# Tuning a minibinder against a Campylobacterales restriction endonuclease

The target is a restriction endonuclease from Campylobacterales, possibly just one domain of it, and the binder is a helical miniprotein of 90 residues.

Target sequence: MMNMVIKQIERNVIDILSQYKSNFKSKKFDTIVSDSDILMDFFNITYETKMQNMQYWNRELGKVWELITKELFTSNKLFKPPESVNFGTDRPVDYFIGNLAIDAKYRIGSGDSGTLKKFKLYGKMLKEMEYNPVFLILRNDNLPAAITAAINGGWEIISDKDAFNFIINYSGIDIVQYLACLKAKYDFLR

Starting binder: MEKDLIRQAEELIRQFKALIADPELSERLRAAAREFLTFSQSNLARVKSVAASGLSEEGKLFLFKYIQVNITLIQELLEANEARAAEERQ

A model of the two together, with the target as the first chain:
Amino acid sequence: MMNMVIKQIERNVIDILSQYKSNFKSKKFDTIVSDSDILMDFFNITYETKMQNMQYWNRELGKVWELITKELFTSNKLFKPPESVNFGTDRPVDYFIGNLAIDAKYRIGSGDSGTLKKFKLYGKMLKEMEYNPVFLILRNDNLPAAITAAINGGWEIISDKDAFNFIINYSGIDIVQYLACLKAKYDFLR
Amino acid sequence: MEKDLIRQAEELIRQFKALIADPELSERLRAAAREFLTFSQSNLARVKSVAASGLSEEGKLFLFKYIQVNITLIQELLEANEARAAEERQ
């Protein structure tokens, strides 16, 4: 009885392992991770360096993206800084261009419930004040669930090449060429 | 404006091709020159595309002005590099 039970267990375990071995052998993933972007290129930040502390680099590159895009958009006559509109103690966006309320993002990588609720809350608040809320995103590898939540909250999503085109349309500057020029000039001037 | 932009972009293309071919240029600067060659070719293509478009005169002027800004930035880079090279010779 025990010897037959042990042999049956072994057969069942082998069947399980064999099925998963076959599944794993055939599994392919489409790796869409971009190793670089225009900010990483400017600062000579390799993918390997970024992987050493993803949270730090995403936060700092996000701040750079906010500050640079804000500066470029000051060329637009309809530009308004965030303090020009009273949201009480809240700061739902980074700046305005006319009725566009723009929040600059490097990458949307968080799908936690607090983040998703904030997207919906601020989107609703901005729409009620007759603004068109916009996420202006450098990266194209954003978390799909977070993007869906932002859209459901009324946010327009503008990312990657569309973000670069948006910057051209609203500032007159091709940021890809602009940053490449500045990097080369900075290297020459030290 | 169209013809002048084409001339400027074509001159930049010639200049970056010459830099890429220079055996004494560092690999770092050669890589940068290749990137700016690509940008200059893109700017040339954009000028031609805008010129052939059905856009209004105002719309074409807007796009030509933005292309000019980017061409000027690349021209200023070359001027700064030449000024630095001249200082180093002294």
């Amino acid at each position: 009885m025990m010897n037959m039970v042990i042999k049956q267990i072994e057969r069942n375990v082998i069947d399980i392992l064999s099925q998963y071995k076959s599944n794993f052998k055939s599994k392919k993933f489409d790796t869409i991770v971009s190793d670089s972007d225009i900010l990483m290129d400017f600062f000579n930040i390799t993918y390997e360096t970024k992987m050493q502390n993803m949270q730090y680099w995403n936060r700092e590159l996000g701040k750079v993206w906010e500050l640079i895009t804000k500066e470029l958009f000051t060329s637009n006559k309809l530009f308004k800084p965030p303090e020009s509109v009273n949201f009480g103690t809240d700061r739902p966006v980074d700046y305005f261009i006319g009725n566009l309320a723009i929040d600059a993002k490097y990458r949307i990588g968080s799908g936690d419930s607090g983040t998703l609720k904030k997207f919906k809350l601020y989107g609703k608040m901005l729409k009620e004040m007759e603004y068109n809320p916009v996420f202006l995103i450098l990266r194209n590898d954003n978390l799909p669930a977070a993007i869906t939540a932002a859209i459901n909250g009324g946010w327009e999503i503008i990312s990657d090449k569309d973000a670069f085109n948006f910057i051209i349309n609203y500032s007159g500057i091709d940021i890809v060429q602009y940053l490449a020029c500045l990097k080369a000039k900075y290297d020459f001037l030290r | 404006m169209e013809k002048d932009l084409i001339r400027q972009a074509e001159e930049l293309i010639r200049q970056f091709k010459a830099l890429i071919a220079d055996p004494e240029l560092s690999e770092r600067l050669r890589a940068a020159a290749r990137e700016f060659l690509t940008f200059s070719q893109s700017n040339l293509a954009r000028v031609k595309s805008v010129a052939a478009s059905g856009l209004s005169e105002e719309g074409k002027l807007f796009l030509f002005k933005y292309i000019q800004v980017n061409i000027t930035l690349i021209q200023e880079l070359l001027e700064a590099n030449e000024a630095r090279a001249a200082e180093e010779r002294q």

The site is mostly helical, covering much of target I168 to L189, including a short loop at G172 to D174, plus S75 to K77. The binder faces it with helices 2 and 3.

All structures and outcomes here are computed predictions, and none comes from a binding measurement. Each step applies one or more swaps to the parent, meaning the best design so far.

## 1. R46E + L73F + R84E

The predicted effect of R46E + L73F + R84E is negative. In the parent, binder L73 rests against target Y178 and C181, R84 hydrogen-bonds to the backbone of target F188, and R46 has no steady partner. The variant cannot be placed reliably. Crowding at 73 or either charge reversal could be responsible, and none is kept.

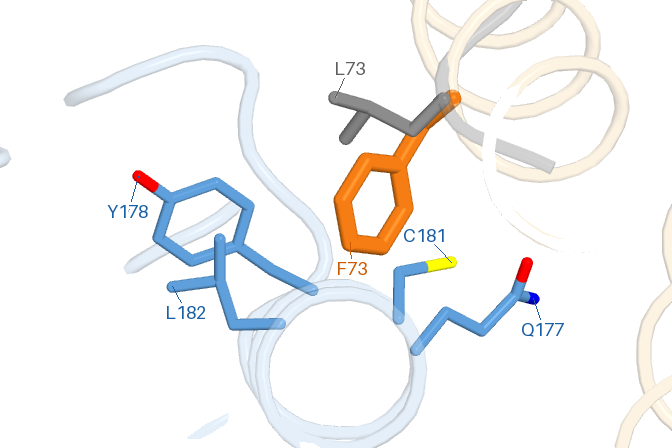
L73F overlaid on the parent's pose, with the old side chain gray, the new one orange and target Q177, Y178, C181 and L182 blue. In every panel, a dashed line is a polar contact in that particular model; the description keeps to bonds found in a majority of the models.

## 2. N81Y

N81Y leaves predicted binding essentially unchanged. Asparagine and tyrosine both touch target F188 from helix 3, so the ring reaches no new partner. The parent keeps N81.

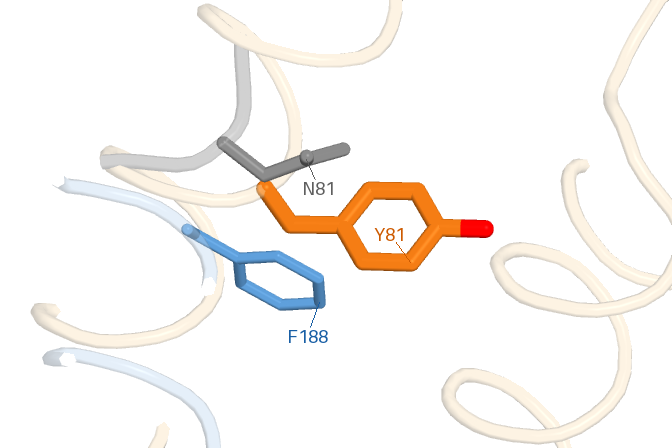
N81Y beside target F188.

## 3. F39L

With F39L, predicted affinity decreases. Binder F39, on helix 2, lies across target V176, Q177 and A180, while the leucine variant has no dependable placement. Leucine is also hydrophobic, which suggests that the size and flat face of the ring matter. F39 stays.

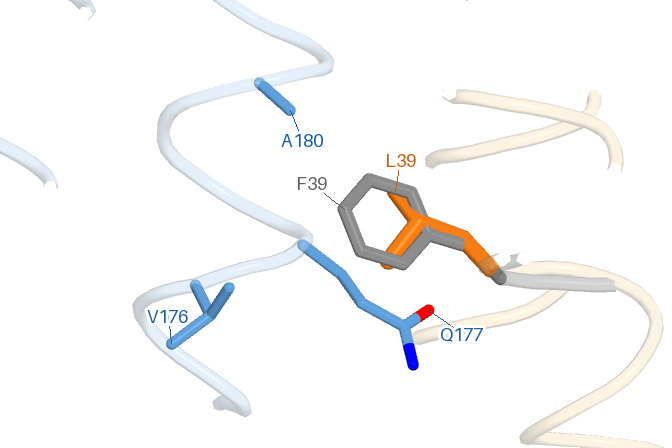
F39L overlaid on the parent's pose, with target V176, Q177 and A180.

## 4. L77A

L77A scores about level with the parent. On helix 3, leucine contacts target A184, K185 and F188, whereas alanine only grazes C181 and A184. Binder E76 and R84 pick up contacts with target K185 and D187 respectively, and binder N81 loses F188. These shifts may cancel out, and the swap is not adopted.

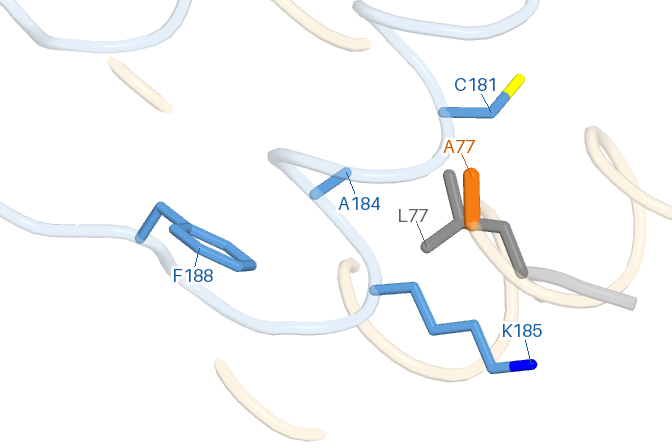
L77A among target C181, A184, K185 and F188.

## 5. F39N

F39N is predicted to destabilize the complex. The variant's position on the target is uncertain, but a short polar amide is probably a poor substitute for a ring covering target V176, Q177 and A180. The parent stands.

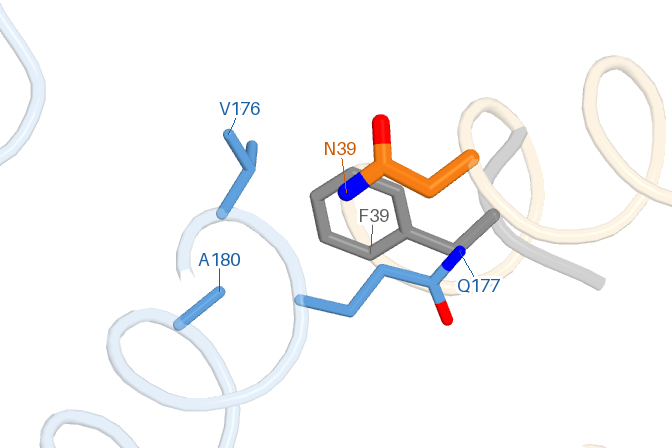
F39N superimposed on the parent's pose, near target V176, Q177 and A180.

## 6. L77F

Predicted binding is reduced by L77F. Where leucine fits against target A184, K185 and F188, phenylalanine yields no reliable arrangement and is dropped. Since alanine is tolerated here, the likely problem is too much bulk.

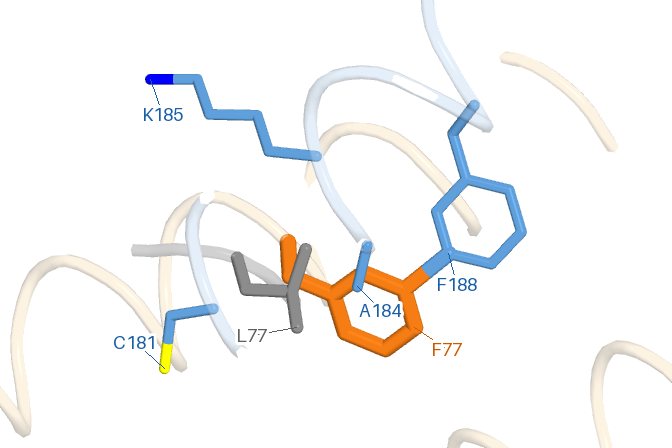
L77F with target C181, A184, K185 and F188.

## 7. S42Q + Y66N + L77V

S42Q + Y66N + L77V scores far above the parent and replaces it. On helix 2, S42 has no steady contact, but the longer Q42 hydrogen-bonds to target Q177. On helix 3, Y66 leans on target I168 and G172, whereas N66 sits along S171, G172 and I173 and hydrogen-bonds to the S171 backbone. V77 keeps target A184 and trades K185 and F188 for C181.

Elsewhere, binder R46 meets target D174, binder E58 forms a salt bridge with target K77, and binder F62 reaches target N76. Binder N81 and R84 lose their packing against F188. Removing the tyrosine may let the binder settle closer to the loop, but the credit cannot be divided among the swaps.

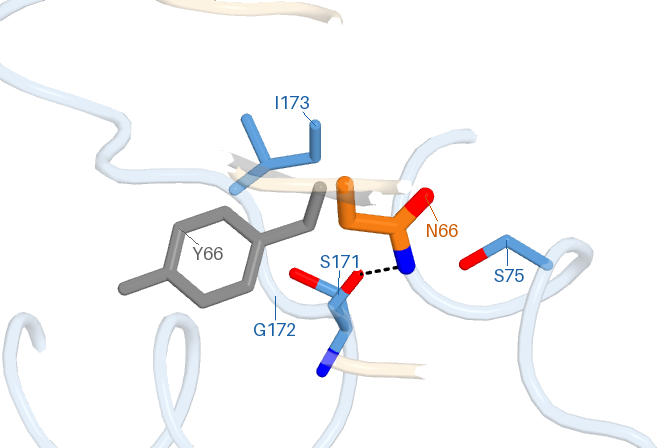
Y66N with the old binder laid onto the new pose, beside target S75, S171, G172 and I173.

## 8. F39N

On the new parent, F39N has a strongly negative predicted effect. The ring it removes still covers target V176, Q177 and A180, and without it no trustworthy placement emerges. The added contacts apparently cannot compensate, so F39 remains.

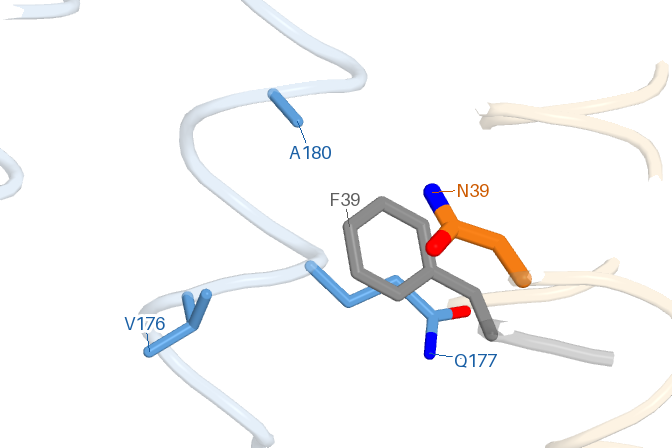
F39N facing target V176, Q177 and A180.

## 9. E76A

E76A decreases predicted affinity. Binder E76, on helix 3, lies against target K185 and forms a salt bridge with it. Alanine still touches the lysine but has no charge, which points to the ion pair as the useful part. E76 is retained.

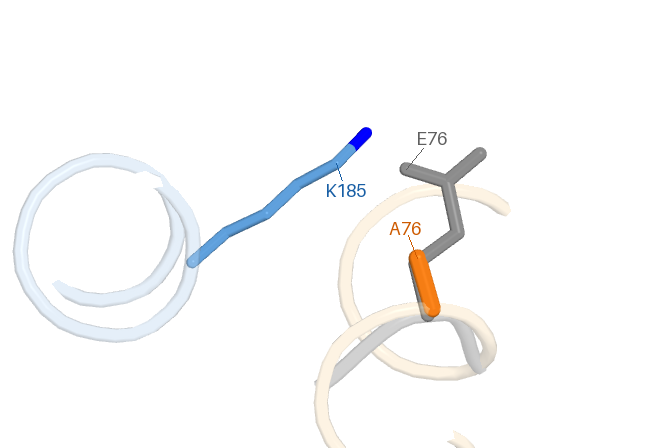
E76A and target K185, with the old binder laid onto the new pose.

## 10. F39K + R46Y + F62T

F39K + R46Y + F62T scores far below the parent. The swaps remove the F39 ring, the arginine paired with target D174, and the F62 ring lying on target N76, Y170 and S171. The variant's own contacts are unresolved, and it is discarded. Earlier steps make F39K a suspect, though all three may contribute.

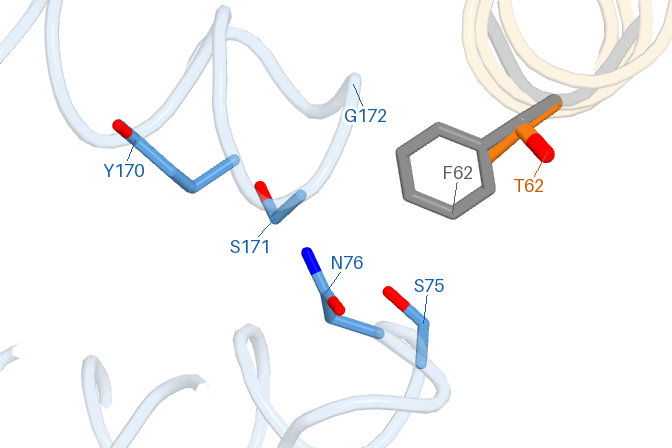
F62T overlaid on the parent's pose, with target S75, N76, Y170, S171 and G172.

## 11. N43D

Predicted binding is sharply reduced with N43D. Binder N43, on helix 2, hydrogen-bonds to target Q177, and the variant finds no convincing position. Aspartate has nearly the same shape, but its side chain cannot donate a hydrogen bond and carries a charge that is costly to bury. Either could explain the result, and N43 stays.

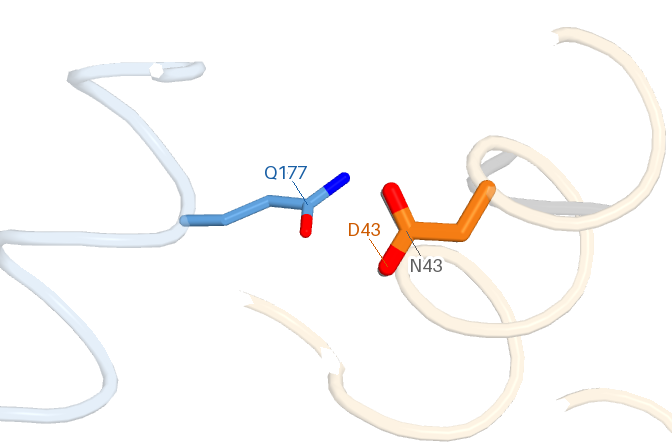
N43D superimposed on the parent's pose, next to target Q177.

## 12. F39N + E58F + R84V

F39N + E58F + R84V is predicted to destabilize the complex severely. Besides the F39 ring, the binder gives up the charge that pairs E58 with target K77, while R84 has only glancing contacts to lose. The variant cannot be positioned with confidence and is set aside. F39N alone does great harm on this parent, so little can be concluded about the other swaps.

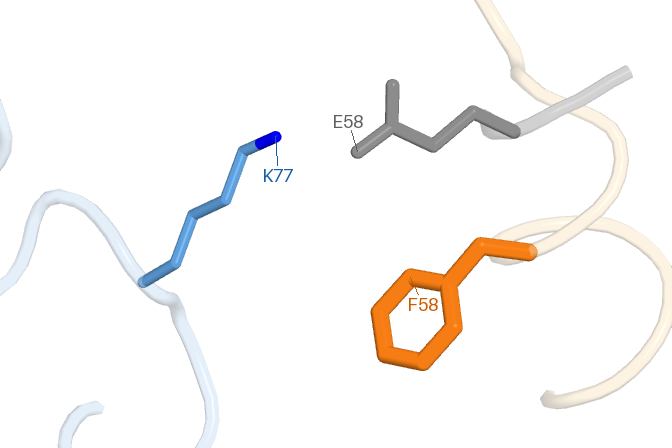
E58F overlaid on the parent's pose, near target K77.

## 13. R28E

The predicted effect of R28E is neutral. Binder R28, on helix 2, pairs with target D187 in the starting design, but has no steady contact in this parent, and neither does glutamate. That probably explains why reversing the charge matters so little. R28 is kept.

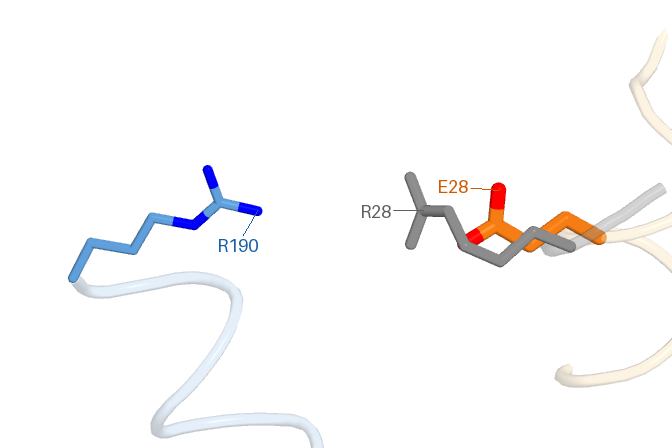
R28E with target R190.

## 14. N81I

Predicted affinity increases with N81I, which joins the parent. N81 has no regular partner by now, whereas isoleucine lies against target F188. Binder L29 also gains contact with that ring, although E76 loses its packing against target K185.

A branched hydrocarbon plausibly suits F188 better than an amide does. Tyrosine makes no difference in step 2, but on another parent, so the contrast could reflect either shape or context.

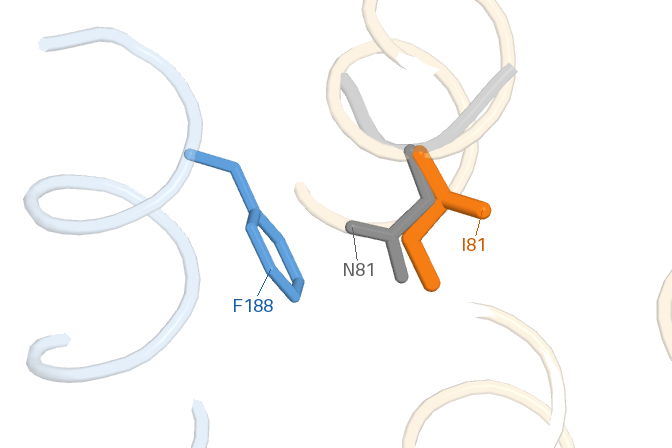
N81I beside target F188.

## 15. F39Q

F39Q greatly reduces predicted binding. In this parent the ring contacts target Q177 and A180, and glutamine keeps only Q177. Lost nonpolar coverage is a likely cause, in line with the other replacements here, so F39 carries forward.

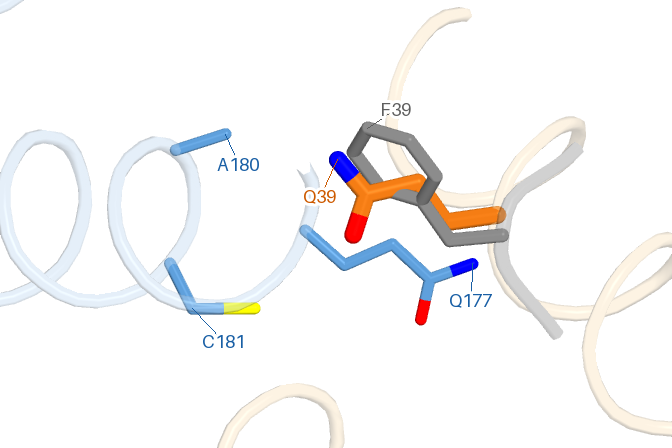
F39Q with target Q177, A180 and C181.

## 16. N66G

N66G is predicted to stabilize the complex substantially and is adopted. Glycine gives up the hydrogen bond to the target S171 backbone and only brushes G172 and I173. The gains appear elsewhere: binder F39, R46 and V69 now contact target V176, I168 and Y178 respectively. Although glycine usually costs helix stability, having no side chain here may let the surrounding surfaces fit more closely.

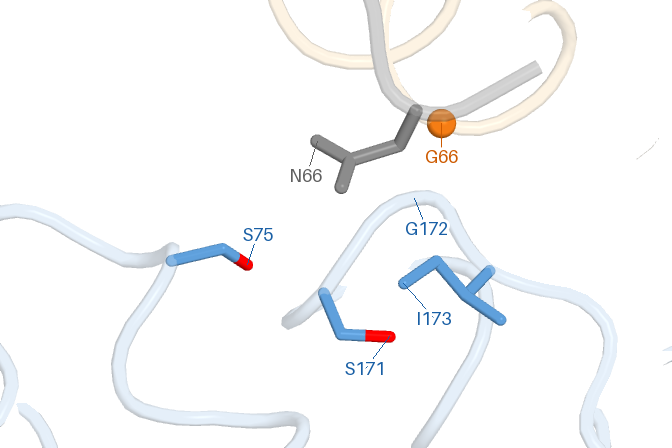
N66G beside target S75, S171, G172 and I173.

## The resulting design

The best design overall carries S42Q + Y66G + L77V + N81I. It scores far above the start, and its interface is predicted with confidence.

Final binder: MEKDLIRQAEELIRQFKALIADPELSERLRAAAREFLTFSQQNLARVKSVAASGLSEEGKLFLFKGIQVNITLIQEVLEAIEARAAEERQ

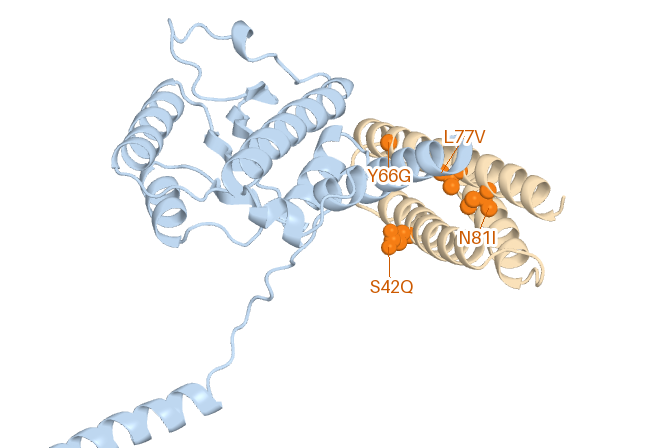
The whole final complex, with the target pale blue, the binder pale orange and side chains that differ from the start as orange spheres.

## What this target wants from a binder

On helix 2, the predictions favor phenylalanine at 39, over target V176, Q177 and A180, and a neutral amide at 43 to hydrogen-bond with Q177. Binder Q42 bonds to the same residue, though it is never tested alone.

On helix 3, they favor glycine at 66 opposite the target loop, glutamate at 76 for target K185, a modest side chain such as valine at 77, and isoleucine at 81 against target F188. The final model also uses binder F36, F62 and L73 for packing, E58 for a salt bridge to target K77, and N70 for a hydrogen bond to the target D174 backbone, but no step isolates their value.

The predictions argue against leucine or polar residues at binder position 39, aspartate at 43, losing the charge at 76, and a bulky ring at 77. At 66, they favor leaving room even at the cost of a hydrogen bond.